Q: How can a binder cover a site where leucine and isoleucine sit among hydroxyl, amide and acidic groups? Burying the greasy side chains is favorable, but buried polar groups need partners to replace water. The target is a DUF4222 domain-containing protein from Pantoea, and the design is an 88-residue minibinder.

Target: MTKETDRLSQALLRRHGIGVRQKRIHFRGRDLLFQLRNARYDVFNGDRCIATVETNNIHDAIKQFKALDTPVEK

Starting binder: SEALIRRMLRLARSLSPPHRKVVQFVADLARNPNMSSDSAADHGLIVFRVIIREAGKRNPEILRTGERLRALVIRRLRRARARRRASQ

Computed backbone of the complex, before any changes:
């Protein structure tokens, strides 16, 4: 198994944000945590999960959340 | 097709961590072809093919199973992309 294939794999993962376990962003006055679980991201504001997006790509997860901008029901 | 996905993921346990993550990404695409941008999906399939061809030299089952999974993902991506165009 070659190191070149490892580098190709890592470049893909980094370029597209694939498999990033956690990411914090600041959006509309809130500090949000995106946490990867089972090929989806749960989006937290503090301890409260306010959304879920089905992707393992953090860049797509952030984009989908911003398009939804949906609080958790209750 | 879930059996195919699980078989590929099982075979991938012997691969390096970055290779396993690429296989997982392709498996996730098979389950939900709208999960990712077209650019990321296309790039992932190219790298996946390199991985299964390389690993397939030592374990032909990886290549055989991987090509089946790749074909499935390509089919599902084409269908999903056609559906998005039709809904615009």

A: All structures here, and all verdicts on whether binding rises, falls or holds, are computed rather than measured. Each variant is built on and compared with the template, meaning the best design so far.

Q: Binder F25, in helix 2, rests against target I18. E54, in helix 3, touches target M1 and hydrogen-bonds to T2 and T5. With F25S and E54L, would predicted binding get stronger?

A: No, it would weaken, and no reliable pose emerges. Serine probably covers I18 poorly, and a leucine side chain cannot make glutamate's hydrogen bonds.

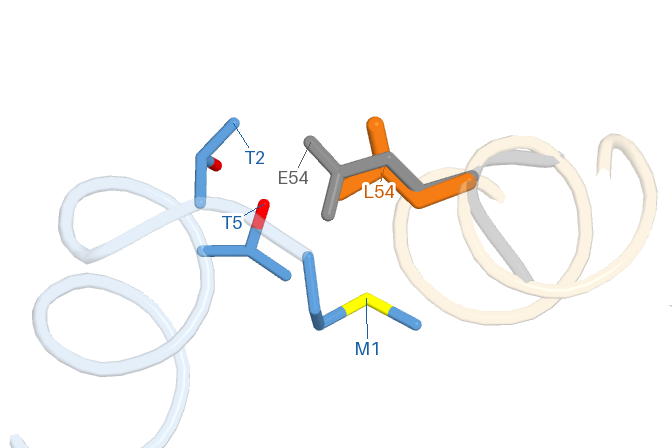
E54L is overlaid on the template pose near target M1, T2 and T5, with the old side chain gray, the new one orange and target residues blue. These views use one predicted model apiece and draw its polar contacts as dashes; the description keeps to bonds found in a majority of the models.

Q: Binder loop residue S37 hydrogen-bonds through its backbone to target D60. Does S37K, with F25Y beside target I18, weaken binding?

A: Yes, predicted binding falls sharply. The pose is uncertain, so contacts cannot show whether the added hydroxyl or the charge is responsible.

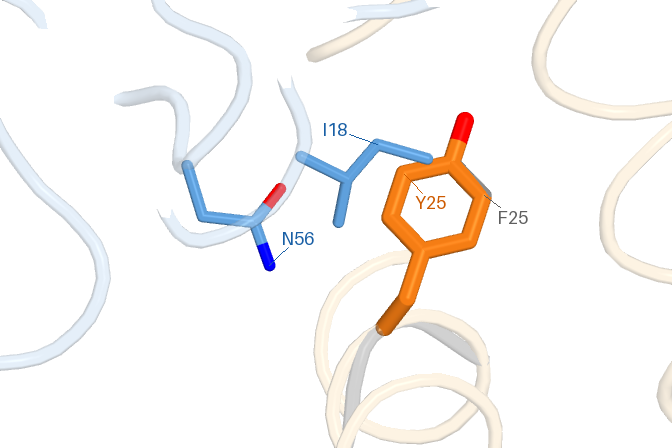
F25Y is overlaid on the template pose near target I18 and N56.

Q: Binder K21 lies against target L13, and loop residue M35 against target T55 and N56. Is binding preserved, improved or reduced following K21A and M35Y?

A: Greatly reduced in the prediction, with no dependable placement. Alanine may leave L13 uncovered, while tyrosine may fit less easily than flexible methionine.

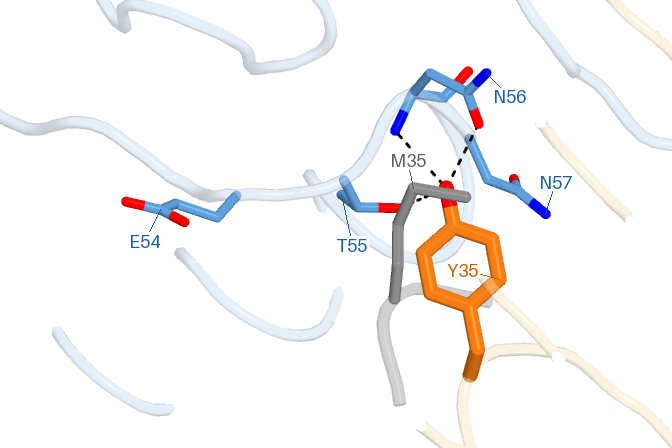
M35Y is shown with target E54, T55, N56 and N57.

Q: Binder V22 nestles among target S9, L12 and L13. Is a variant with V22L and F25Q worse at binding than the template?

A: Yes, it is predicted to be far worse, and its pose is unresolved. Leucine could crowd the target helix, and glutamine offers I18 no ring.

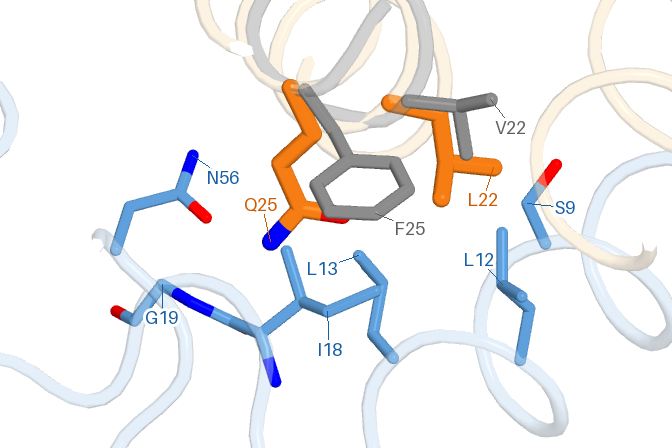
V22L and F25Q are overlaid on the template pose near target S9, L12, L13 and I18.

Q: Binder H43, in helix 3, touches target L12 and hydrogen-bonds to H16. If the binder carried H43K and F25W, would it bind more strongly?

A: No, much weaker binding is expected, without a trustworthy pose. Lysine may not reproduce histidine's bonding geometry, and tryptophan may be too bulky.

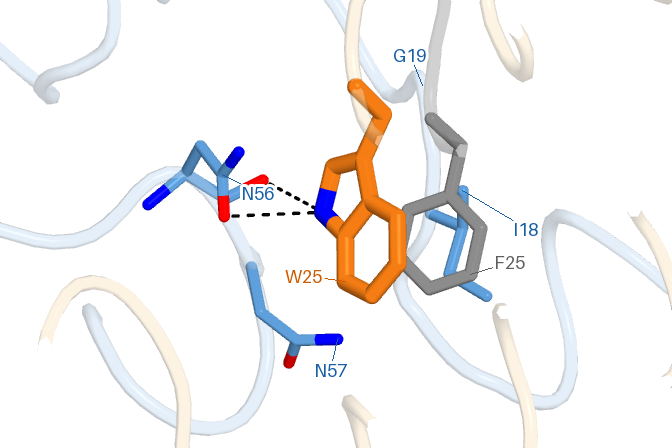
F25W is shown with target I18, G19, N56 and N57.

Q: Binder V47 meets target L8, S9 and L12, on the helix that V22 also contacts. Do V22P and V47Y weaken binding?

A: Yes, severely, in a prediction that settles on no clear pose. Proline probably distorts binder helix 2, and tyrosine may overfill valine's space.

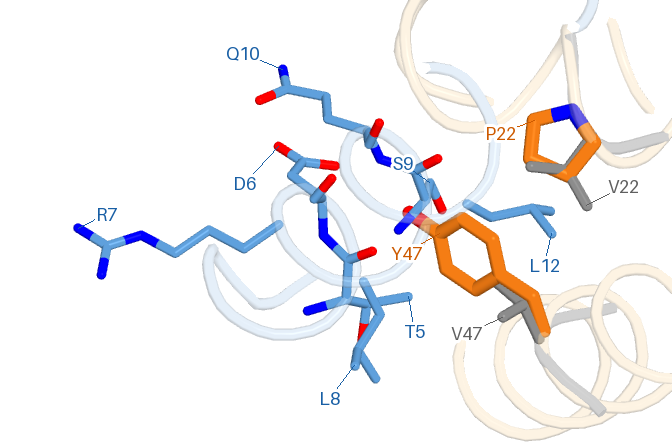
V47Y and V22P are overlaid on the template pose near target L8, S9 and L12.

Q: Binder loop residue S36 grazes target N57 and D60. Does binding hold, rise or fall with S36H and V47F?

A: Computed binding falls steeply, and placement is again unreliable. An aromatic ring at 47 may crowd the target helix, though neither variant there isolates it.

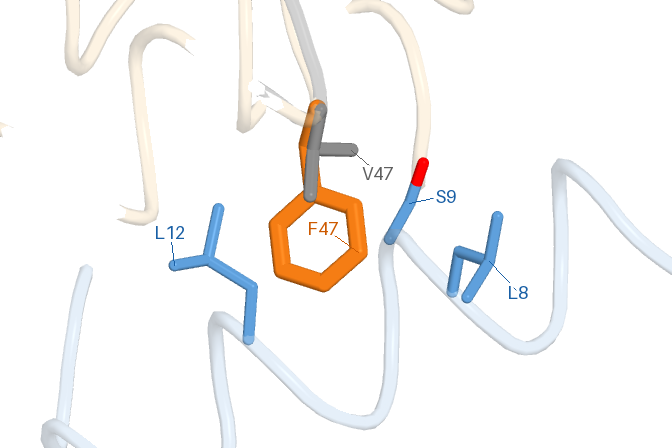
V47F is overlaid on the template pose near target L8, S9 and L12.

Q: In binder helix 3, V50 brushes target T5, and I51 brushes T5 and S9. Is the V50Y and I51Y variant a poorer binder?

A: Yes, far poorer by prediction, with no convincing pose. Light contact may not mean there is room for two large rings.

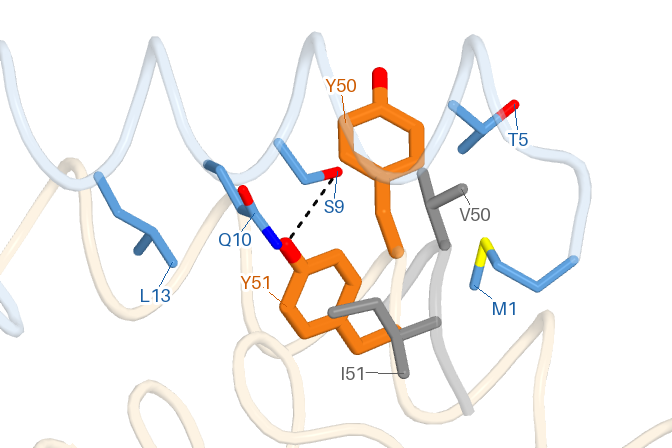
I51Y and V50Y are shown with target M1, T5 and S9.

Q: Binder L15, in a loop, and A55, in helix 3, hardly reach target M1. Would L15A and A55L strengthen binding?

A: No, predicted binding stays about the same, and the starting design remains the template. Neither new residue keeps a steady target contact, suggesting both are peripheral, although binder H19 gains a hydrogen bond to target T5.

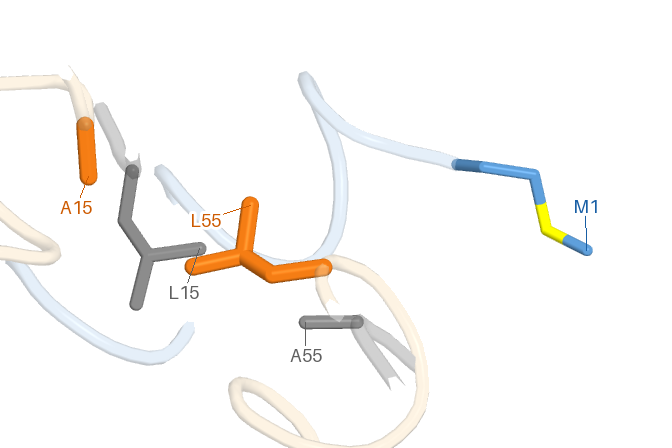
A55L and L15A are shown with target M1.

Q: Binder H19, in helix 2, touches target M1 and T5 and hydrogen-bonds to D6. Does H19N, with F25H beside target I18, weaken binding?

A: No, it strengthens predicted binding, and both edits enter the template. N19 hydrogen-bonds to target T5, D6 and S9, while H25 keeps the I18 contact and bonds to target N56. An amide both donates and accepts hydrogen bonds, which plausibly suits that polar patch, and histidine combines a ring with polar nitrogens. Neither edit can be credited alone.

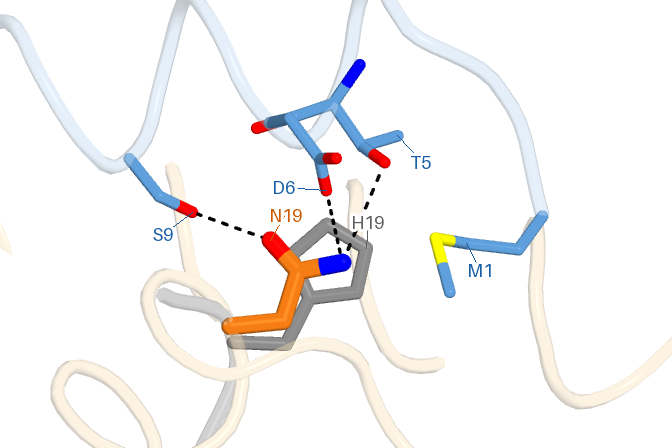
H19N is shown with target M1, T5, D6 and S9.

Q: Binder D28, in helix 2, touches target A39 and hydrogen-bonds to N56. Is binding preserved, improved or reduced by D28S together with N19D?

A: Much reduced in the model, with no secure pose. Aspartate at 19 loses the amide donor and may repel target D6, while serine may fall short of N56.

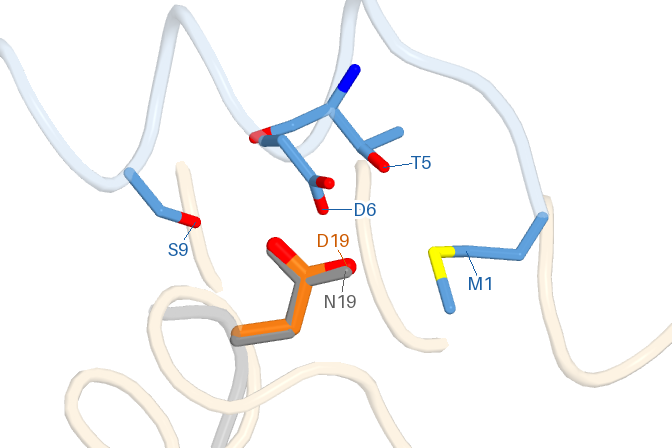
N19D is overlaid on the template pose near target T5, D6 and S9.

Q: Binder P18 sits against target D6 and Q10, and M35 makes a backbone hydrogen bond to target T55. Is the P18M and M35H variant worse than the template?

A: Yes, predicted binding is worse. M18 retains only Q10, and H35 touches only target N56. The N19 bond to target D6, the H25 bond to target N56 and the E54 contact with target T2 also vanish, suggesting a shifted interface.

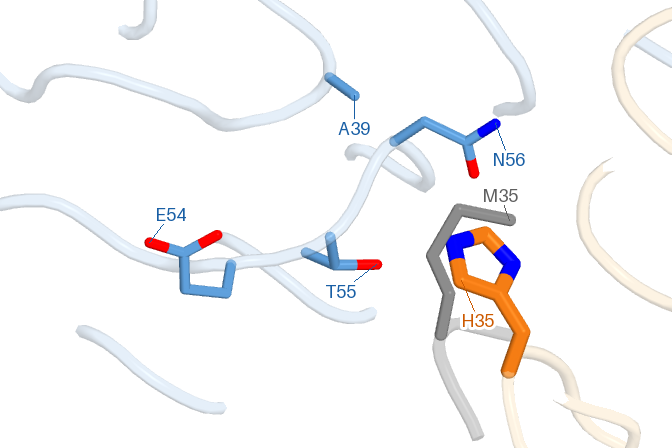
M35H is shown with target A39, E54, T55 and N56.

Q: Binder loop residue S16, next to L15, touches target M1 and hydrogen-bonds to D6. With L15R and S16A, would binding get stronger?

A: No, it is expected to weaken greatly, and the pose is uncertain. Losing serine's hydroxyl may cost the D6 bond, though arginine could also contribute.

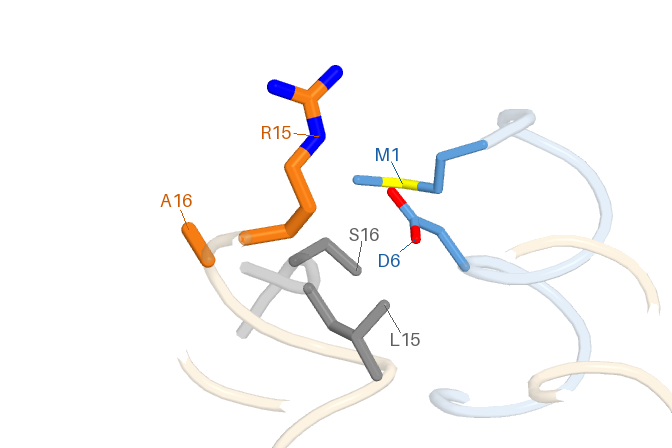
S16A and L15R are overlaid on the template pose near target M1 and D6.

Q: Binder D28 bonds to target N56, while R83, in helix 4, has no lasting target contact. Do D28L and R83A weaken binding?

A: No, modelled binding improves, and both edits join the template. L28 lies against target T55 and N56. The binder's K21 backbone now bonds to target N56, S36 bonds to target D60, and I51 meets target T5. In exchange, N19 loses its bond to target T5, H25 its bond to target N56, and V22 its contact with target L13. Leucine may seat better against this loop without a charge to bury, but its effect is not separated from R83A.

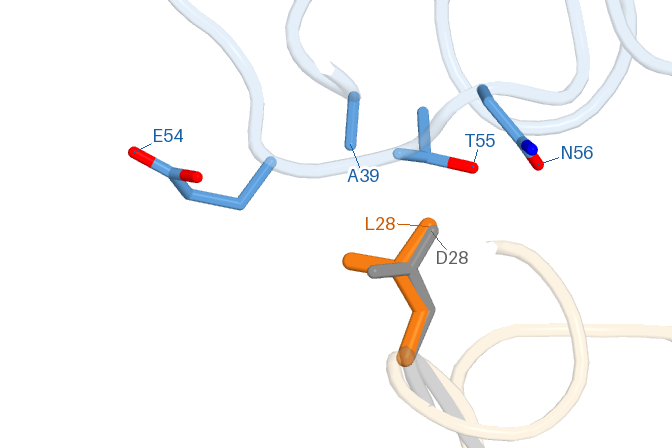
D28L is shown near target A39, T55 and N56, with the old binder overlaid on the new pose.

Q: Binder N19 now bonds to target D6 and S9, and M35 touches target T55. Does binding hold, improve or decline after N19E and M35R?

A: Predicted binding declines sharply, leaving no reliable pose. Like aspartate, glutamate may be repelled by D6, although arginine could also disturb the loop contact.

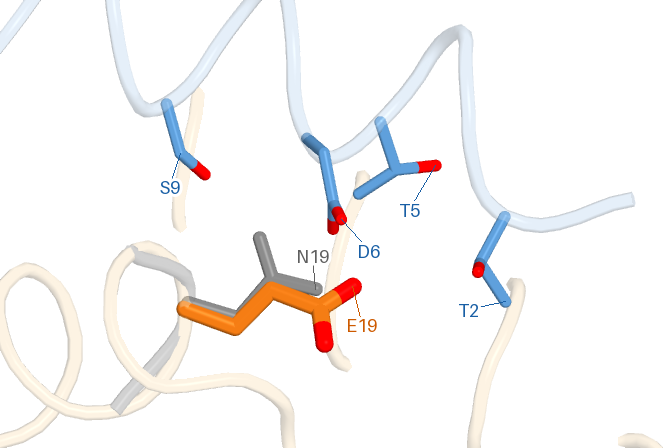
N19E is overlaid on the template pose near target T5, D6 and S9.

Q: Binder Q24 skims target N38 and N56, a helical turn from where L28 meets target T55 and N56. Is the Q24Y and L28Q variant worse at binding?

A: Yes, far worse by prediction. Y24 only grazes target N38 and A39, and Q28 shifts to A39. Binder N19 and E54 gain contact with target T5, but the recently gained K21, S36 and I51 contacts disappear. Leucine may help hold that arrangement.

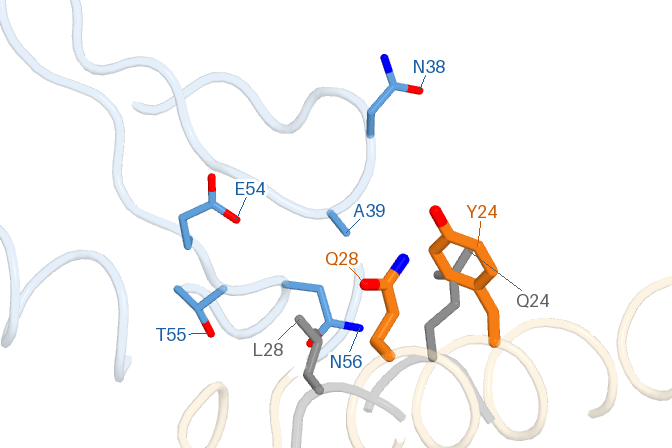
L28Q and Q24Y are shown with target N38, A39, T55 and N56.

Q: If those same positions carried Q24K and L28Y, would binding strengthen?

A: No, computed binding is much weaker. K24 finds no steady partner, and Y28 touches target N56 but loses T55. Binder N19 and V22 regain target T5 and L13 respectively, yet M35, S36 and I51 lose contacts. A flat ring may substitute poorly for branched leucine.

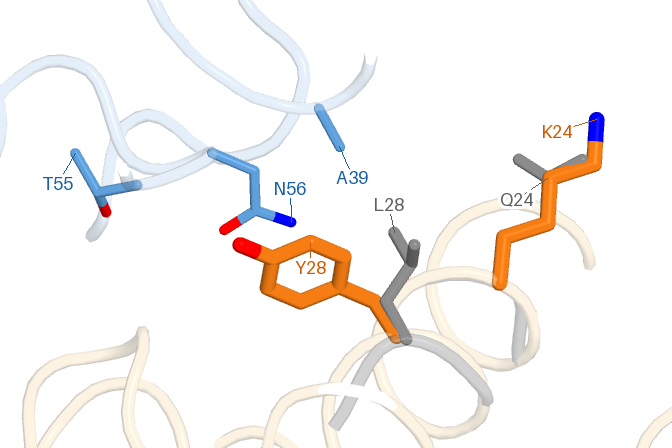
L28Y and Q24K are shown near target A39, T55 and N56, with the old binder overlaid on the new pose.

Q: Binder H25 rests on target I18, while E54 now only brushes target M1 and T5. Do H25N and E54Q weaken binding?

A: Yes, the predicted loss is large, with no dependable pose. Asparagine may be too small to cover I18, though removing the charge at 54 could matter too.

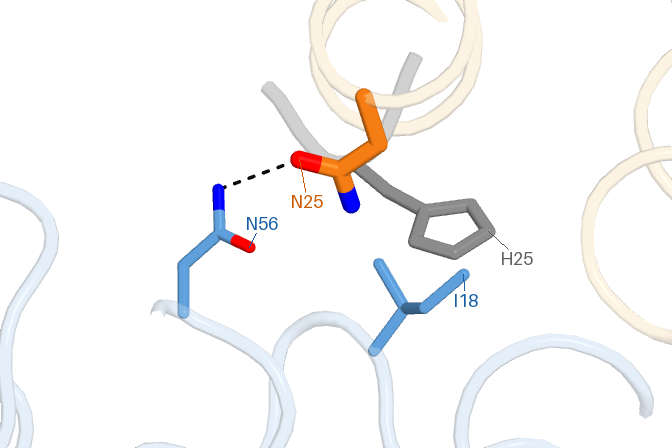
H25N is shown with target I18 and N56.

Q: Binder M35 touches target T55, and S37 now lacks a steady contact. Is binding preserved, improved or reduced following M35T and S37H?

A: Greatly reduced, according to the prediction. H37 makes a backbone hydrogen bond to target D60, but T35 scarcely reaches the target. Binder K21 loses its bond to target N56, and R58 leaves target M1. Threonine probably lacks methionine's reach.

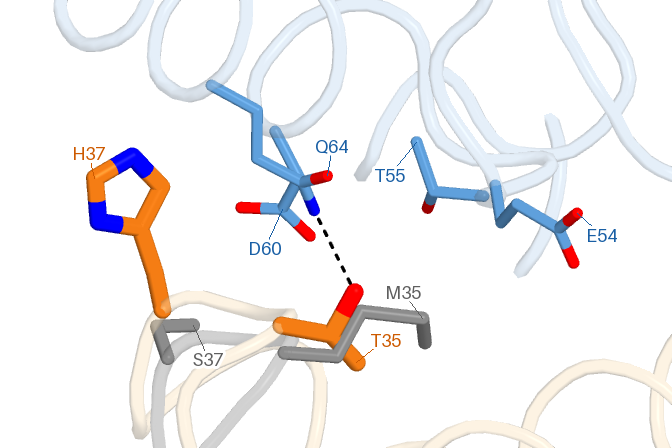
M35T and S37H are shown with target E54, T55, D60 and Q64.

Q: Which design comes out best overall?

A: The one carrying H19N, F25H, D28L and R83A. It has a confidently modelled interface and is predicted to bind far better than the start.

Final binder: SEALIRRMLRLARSLSPPNRKVVQHVALLARNPNMSSDSAADHGLIVFRVIIREAGKRNPEILRTGERLRALVIRRLRRARAARRASQ

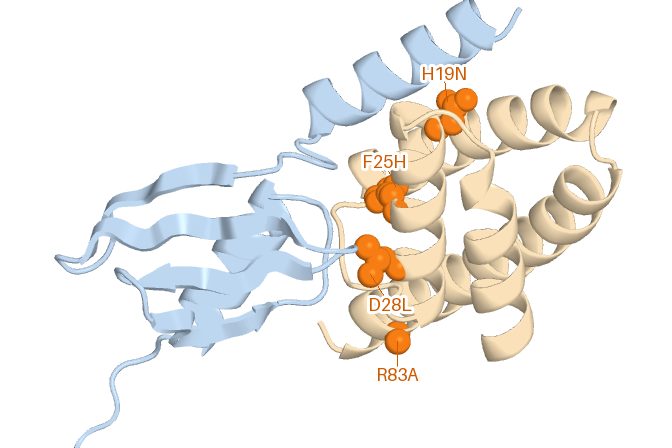
The final complex shows the target in pale blue and the binder in pale orange, with side chains that differ from the start as orange spheres.

Q: What does this target want from a binder?

A: Along the target helix, the predictions favor compact V22 and V47 against target S9 and L12, with A40 and H43 at target H16. The polar patch suits neutral hydrogen-bonding groups, with binder S16 and N19 at target D6, and P18 alongside. Toward the target loops, they favor a small polar ring, H25, on target I18, and nonaromatic hydrophobic L28 and M35 against target T55. The K21 backbone and S36 add hydrogen bonds to target N56 and D60.

They disfavor acids at binder position 19, proline at 22, large rings at 47 or at 50 and 51 together, and the replacements tried for L28 and M35. Since every variant pairs two edits, each single-position preference remains an inference.